Researcher: The binder covers a patch of beta sheet, bordered by loops and a helix, on a macrophage migration inhibitory factor family protein from Pentapetalae.

The target sequence is: MPCLYISTNVNLDDVDKDPIFSEATKAVASIIGRPEHLVMVILKGTLGISFNGNKEPAAYAEIVSMGGITKQVKRNLIATLGTILEAKLSIPRARFFLKVYDTTAAGNCSKL

The starting minibinder, 65 residues long, is: DEDEEEERIERKLQKIVDRYAKKNGLKKKPDFEWQLVDDDIVNVMIIDNGKLIFRNYKLKEVLAV

Computed backbone of the complex, before any changes:
Amino acid sequence: MPCLYISTNVNLDDVDKDPIFSEATKAVASIIGRPEHLVMVILKGTLGISFNGNKEPAAYAEIVSMGGITKQVKRNLIATLGTILEAKLSIPRARFFLKVYDTTAAGNCSKL
Amino acid sequence: DEDEEEERIERKLQKIVDRYAKKNGLKKKPDFEWQLVDDDIVNVMIIDNGKLIFRNYKLKEVLAV
Repeated sequence: MPCLYISTNVNLDDVDKDPIFSEATKAVASIIGRPEHLVMVILKGTLGISFNGNKEPAAYAEIVSMGGITKQVKRNLIATLGTILEAKLSIPRARFFLKVYDTTAAGNCSKL
Repeated sequence: DEDEEEERIERKLQKIVDRYAKKNGLKKKPDFEWQLVDDDIVNVMIIDNGKLIFRNYKLKEVLAV
């Protein structure tokens, strides 16, 4: 189950989050190749973020998935999610960072 | 090819991160991750003893290092 965790310094109290959830869910599902109902999106706002030495609008996201995130998939996620956040939250694409976690590597312990 | 470009960018970024470590007196060499945005911006995440430090650069600036 892909999980996308989005953190931003943008105040979300007055933001309609439904389009962000819908578009992000569709993007993750389409790009990774999973059914939409298996995608989780978590959105947390009003955080303190410093990016490139300033506190202008920014976002940091983490995606956790058991496989399926190749280099090209990652590039597509960065571009598409960055565009969604720019359109919905006015966060410049250059101030959005996506960290990928490959949970399959967590099970690669020698003590197995 | 694409792998050669990524290696070149990463070598240049390693120099940038090394300068960061020296400037900040770090005992351990920090890890980093990077992403290309719009084919002209390099976003860098420096992992400094559990702290995440974010910087961005023009790709041309990175290649000129």

How do they meet?

Modeller: The structures and the effects of edits on binding are all computed, not measured. The binder's strands lie across the target's Phe51, Tyr60 and Phe97, and binder Phe54 pairs backbone to backbone with target Asn52. Around that aromatic patch, acidic binder residues form salt bridges with the target's Lys71, Arg75, Arg93 and Lys99.

Researcher: Each trial builds on the current lead, initially this design. What do E2D and V37M do?

Modeller: The design is predicted to bind far worse. Glu2, on the binder's first helix, pairs with target Arg75, and Val37, on its first strand, rests against target Arg93. A shorter acid might fall short and methionine might crowd its neighbours, but the variant has no reliable placement to check.

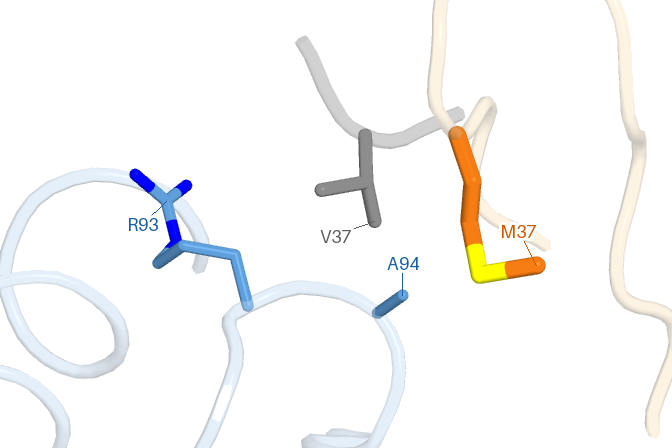
V37M beside target Arg93 and Ala94, with the old side chain gray, the new one orange and target residues blue. Dashes in these pictures mark polar contacts in a single prediction; the text follows the consensus of the predictions, so the two can differ.

Researcher: What about E33F with Q35S?

Modeller: Predicted binding is much worse. On the binder's first strand, Glu33 forms a salt bridge with target Lys99, while Gln35 touches target Ile78 and Phe97 and hydrogen bonds to the Leu98 backbone. Losing the charge or the reach could matter, though the new contacts are uncertain.

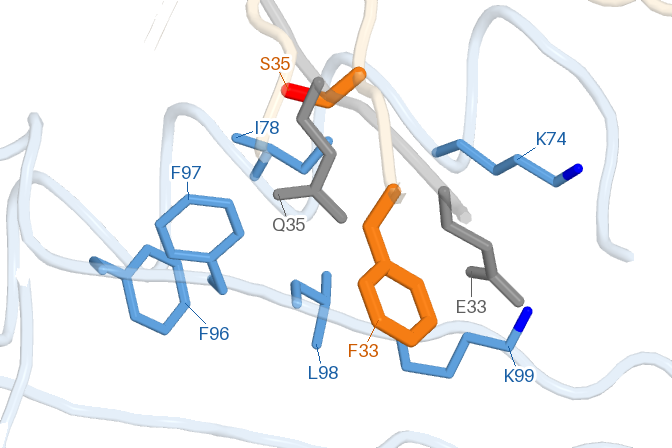
Q35S and E33F with target Ile78, Phe97, Leu98 and Lys99.

Researcher: And E6D with N56S?

Modeller: This is predicted to bind far better and becomes the current lead. Binder Asp6 keeps the salt bridges to target Lys71 and Arg75. On the third strand, Ser56 retains packing and a backbone hydrogen bond with target Asn52, but gives up asparagine's other links to target Phe51, Asn52 and Ala94. Binder Asn43 also loses its bond to the target's Phe96 backbone. These contacts do not explain the gain.

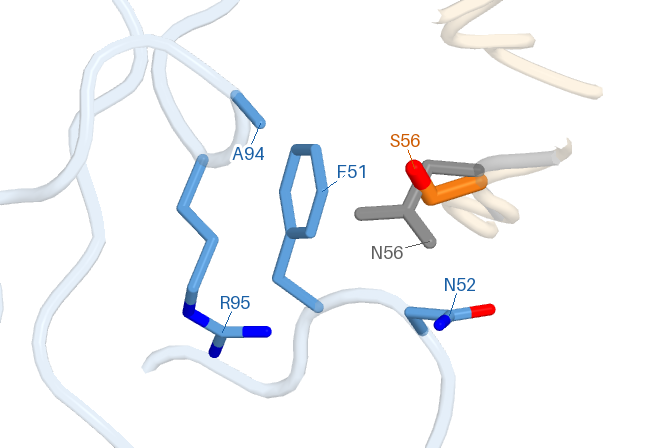
N56S near target Phe51, Asn52 and Ala94.

Researcher: How do E2L, Q35M, F54Y and S56Y fare?

Modeller: Far worse, by prediction, with no dependable bound arrangement. Leucine cannot reproduce binder Glu2's salt bridge to target Arg75, and methionine lacks Gln35's hydrogen-bonding amide. The tyrosines add a hydroxyl at the aromatic patch and bulk beside target Asn52. Any of these might contribute.

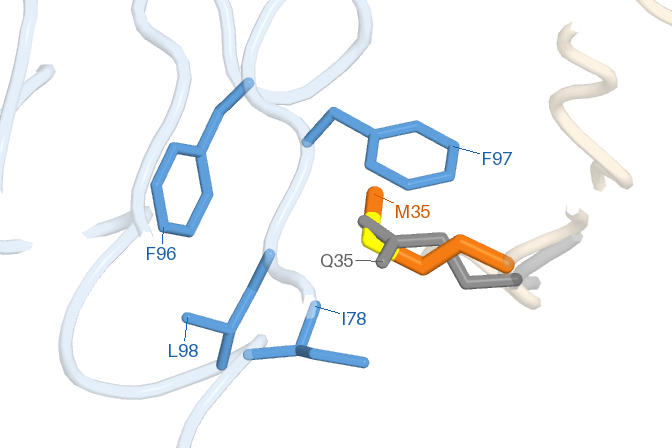
Q35M among target Ile78, Phe97 and Leu98.

Researcher: What happens with D18E and R55F?

Modeller: The variant is expected to bind much worse. Asp18, on the binder's first helix, has no stable target contact, and Arg55 only grazes the target's Asn52 and Gly53. Such sparse contacts leave it unclear why the variant cannot be placed reliably.

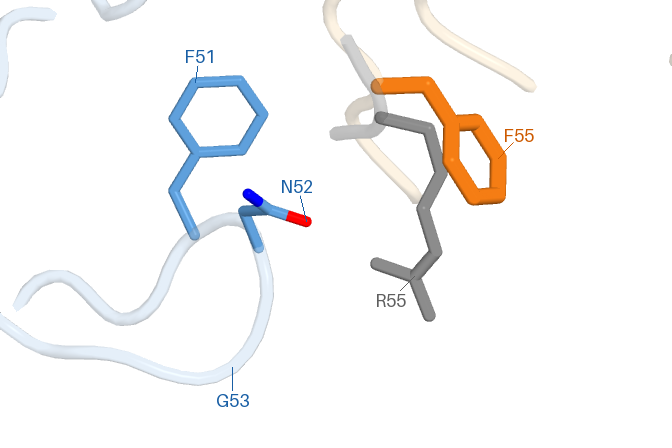
R55F alongside target Phe51, Asn52 and Gly53.

Researcher: What about D6E, E33F, F54L and S56N together?

Modeller: They make predicted binding far worse. Binder Glu6 and Asn56 resume their starting contacts. Phe33 still lies against target Lys99 but cannot form a salt bridge, while Leu54 keeps the backbone pairing and loses target Tyr60. Undoing the earlier gain probably contributes, and the lost charge and ring may add to it.

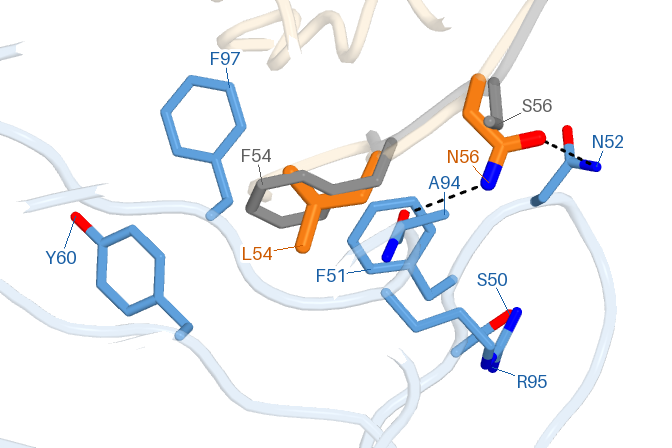
F54L and S56N with target Phe51, Asn52, Tyr60 and Phe97.

Researcher: And D3Y with S56N?

Modeller: That design is also predicted to bind far worse. Binder Asp3's salt bridge to target Lys71 disappears, and tyrosine finds no steady partner. Asn56 adds contacts with target Phe51 and Asn52, yet again appears in a poorer design. Serine may suit this loop better, but neither edit is isolated.

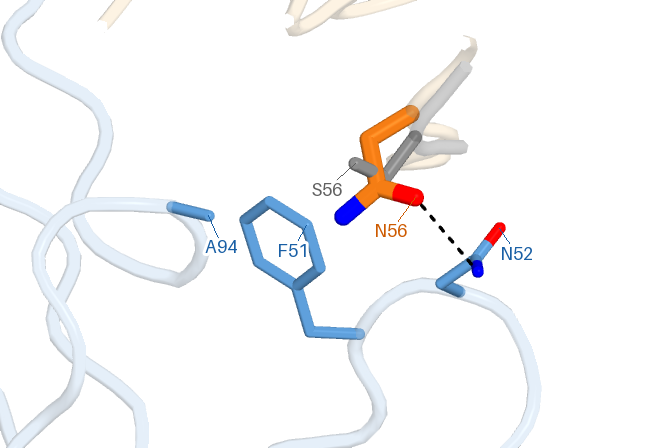
S56N next to target Phe51, Asn52 and Ala94.

Researcher: What comes of D6L, L52M, F54P and S56K?

Modeller: Modelled binding is much worse, and the binder's position becomes uncertain. Proline lacks a backbone amide hydrogen and distorts strands, so it could disrupt the pairing with target Asn52. The other edits remove the acid facing target Lys71 and Arg75, alter a glancing contact with target Tyr60, and put a long, charged side chain beside Asn52.

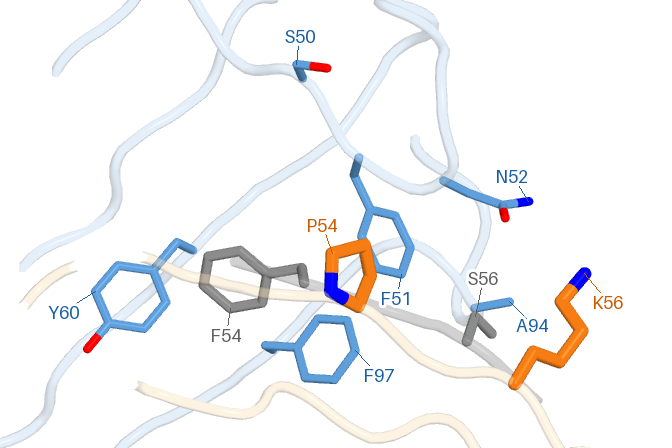
F54P and S56K near target Phe51, Asn52, Tyr60 and Phe97.

Researcher: How about E2D and M45L?

Modeller: The pair is predicted to bind far worse. Binder Glu2 packs against target Arg75 and forms a salt bridge, whereas the shorter Asp2 hardly reaches it. On the second strand, Leu45 touches target Phe97 as methionine does. The lost bridge is a plausible cause, though leucine's branched shape could matter too.

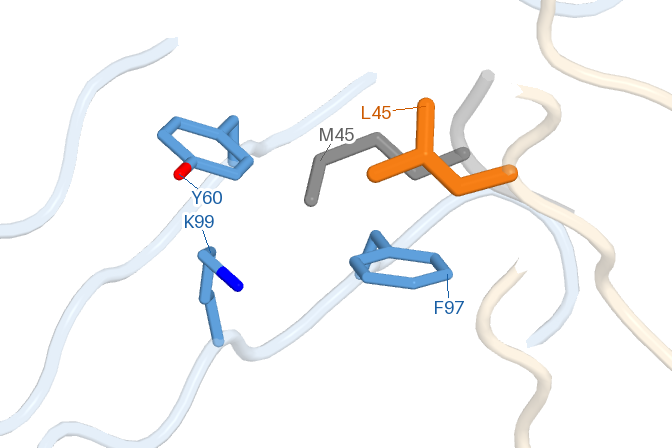
M45L with target Tyr60, Phe97 and Lys99.

Researcher: What do V44L and L52K give?

Modeller: Better predicted binding, so both join the current lead. Binder position 44 only brushes target Phe97 either way. Lys52, however, settles against target Tyr60, which leucine scarcely touches. Lysine's long hydrocarbon stem can lie along an aromatic ring, which may explain the gain, although the edits come together.

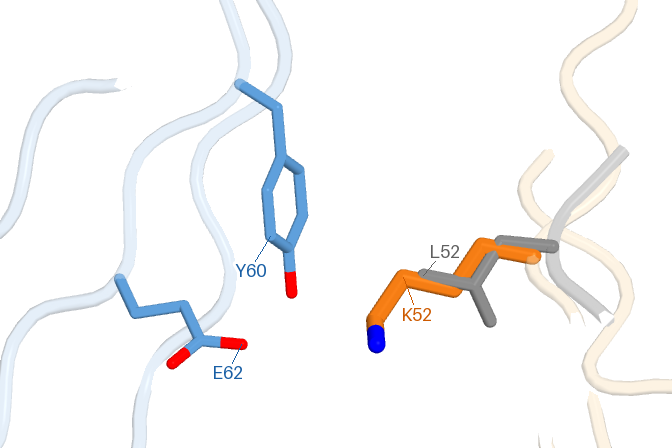
L52K beside target Tyr60 and Glu62.

Researcher: And Q14I, Q35W, K52Y and F54Y?

Modeller: The prediction is far worse binding, without a trustworthy complex. Gln14, on the binder's first helix, has no lasting target contact. The other edits enlarge residues that already meet the target, Gln35 at Ile78, Phe97 and Leu98, and Lys52 and Phe54 at the aromatic patch, so crowding is possible.

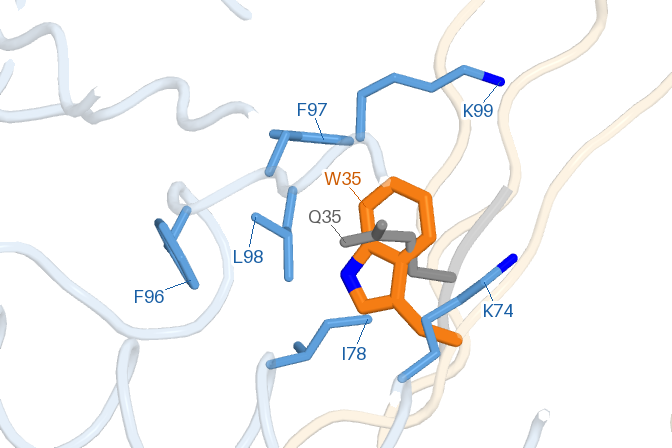
Q35W among target Lys74, Ile78, Phe97 and Leu98.

Researcher: What if Q14I comes with N43W?

Modeller: It is expected to bind much worse. Asn43, on the binder's second strand, fits against target Phe51 and Phe97 and hydrogen bonds to the Ala94 backbone. Tryptophan is probably too large there, but the new geometry is unresolved and Q14I could also be harmful.

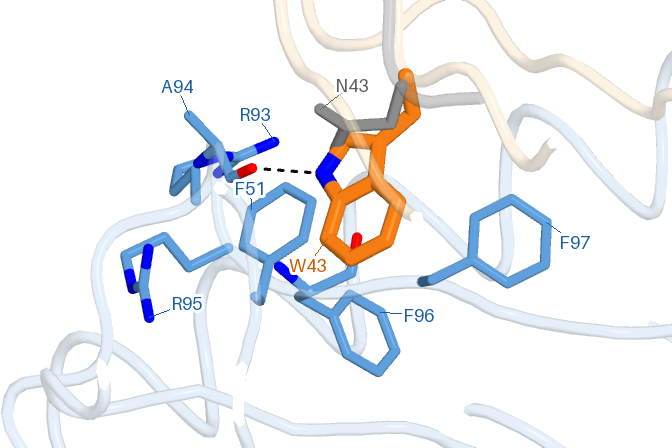
N43W with target Phe51, Ala94, Phe96 and Phe97.

Researcher: How do D38N and F54Y compare with the current lead?

Modeller: They are predicted to bind far worse. In a binder loop, Asn38 makes a hydrogen bond to target Arg93 in place of aspartate's salt bridge. Tyr54 keeps the backbone pairing and touches target Phe51 and Phe97, but both it and binder Lys52 lose target Tyr60. The added hydroxyl may disturb that packing, though the edits cannot be separated.

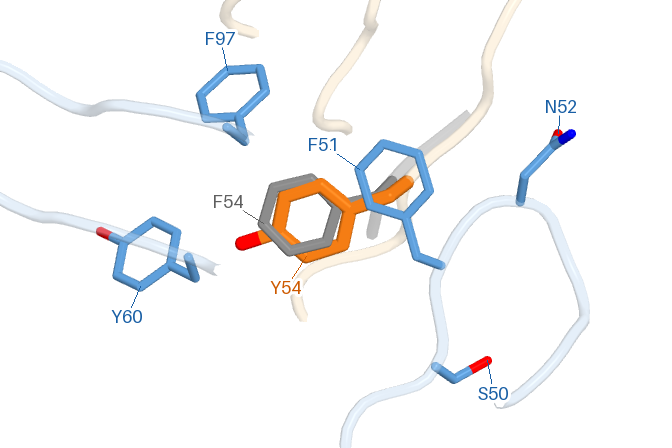
F54Y near target Phe51, Asn52, Tyr60 and Phe97.

Researcher: What about E33D, Q35D, R55Y and E61D?

Modeller: This design is predicted to bind better and becomes the current lead. Binder Asp33 and Asp35 both form salt bridges with Lys74 on the target's helix. Asp33 still pairs with target Lys99, and Asp35 keeps target Ile78, Phe97 and the Leu98 backbone bond. Binder Trp34 gains a backbone hydrogen bond to target Lys74, Asn43 regains target Phe96, and Met45 reaches target Tyr60. Binder Tyr55 only skims the target and Asp61 has no steady contact, so engaging Lys74 seems the likeliest explanation.

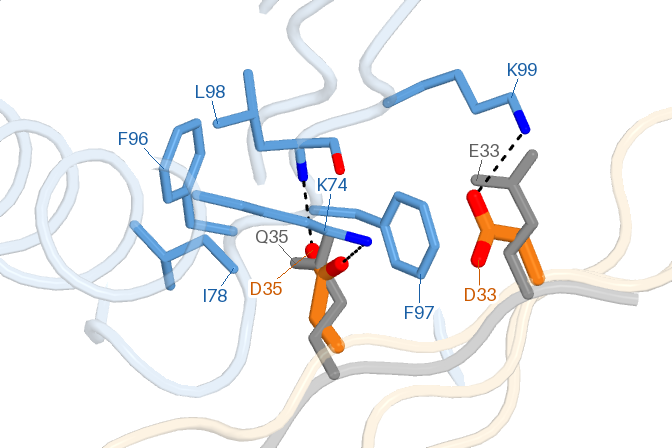
Q35D and E33D with target Lys74, Ile78, Phe97 and Lys99.

Researcher: And D6Q with D38K?

Modeller: Predicted binding is about the same, so the current lead stays. Binder Gln6 loses the salt bridges to target Lys71 and Arg75 but leans on Lys71. Lys38 likewise trades a salt bridge with target Arg93 for packing. These charges appear dispensable here, unless the edits offset each other.

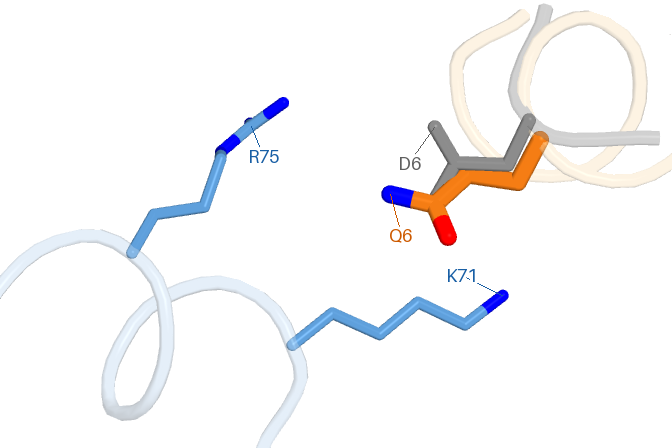
D6Q beside target Lys71 and Arg75.

Researcher: What do L44M and M45S do?

Modeller: They leave modelled binding far worse, with no convincing fit. Binder Leu44 hardly meets the target, but Met45 spans its Tyr60, Phe97 and Lys99. Small, polar serine would probably leave a gap there, although L44M may contribute.

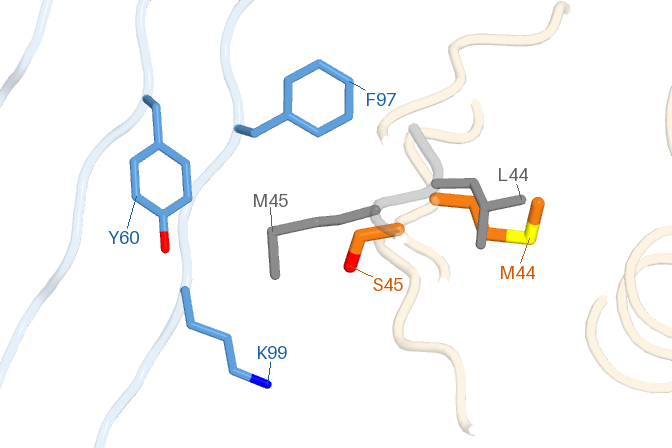
M45S and L44M near target Tyr60, Phe97 and Lys99.

Researcher: Which design is best overall?

Modeller: The one carrying E6D, E33D, Q35D, V44L, L52K, R55Y, N56S and E61D. It is predicted to bind far better than the start, and its interface is modelled with confidence.

Its sequence is: DEDEEDERIERKLQKIVDRYAKKNGLKKKPDFDWDLVDDDIVNLMIIDNGKKIFYSYKLKDVLAV

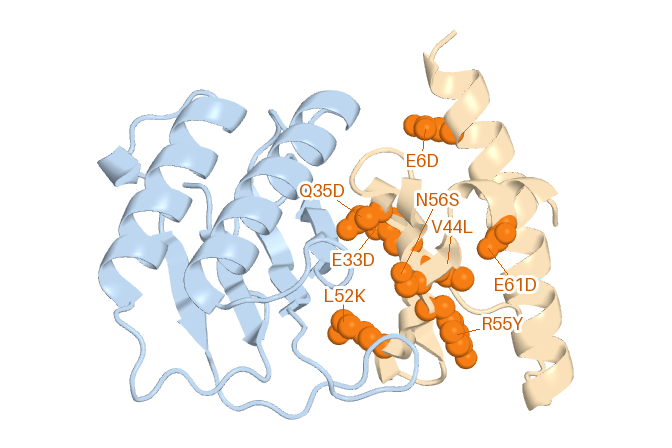
The whole final complex, with the target pale blue, the binder pale orange and side chains that differ from the start as orange spheres.

Researcher: So what does this target want from a binder?

Modeller: The predictions favor close packing over the target's Phe51, Tyr60 and Phe97. The binder supplies it with phenylalanine at 54, flexible methionine at 45 and lysine's long stem at 52, while a compact asparagine at 43 also bonds to the target backbone. The third strand keeps its pairing with target Asn52, with a small serine at 56.

They also favor short acids at binder positions 33 and 35, facing the target's Lys74 and Lys99. Glu2 and Asp3 seem worth keeping on the binder's helix, whereas the acids at 6 and 38 look more negotiable.

Designs are predicted to bind worse when they include tryptophan at 35 or 43, phenylalanine at 33, serine or leucine at 45, or tyrosine, leucine or proline at 54. Since every trial combines edits, each preference is an inference, but those are the substitutions the predictions suggest avoiding.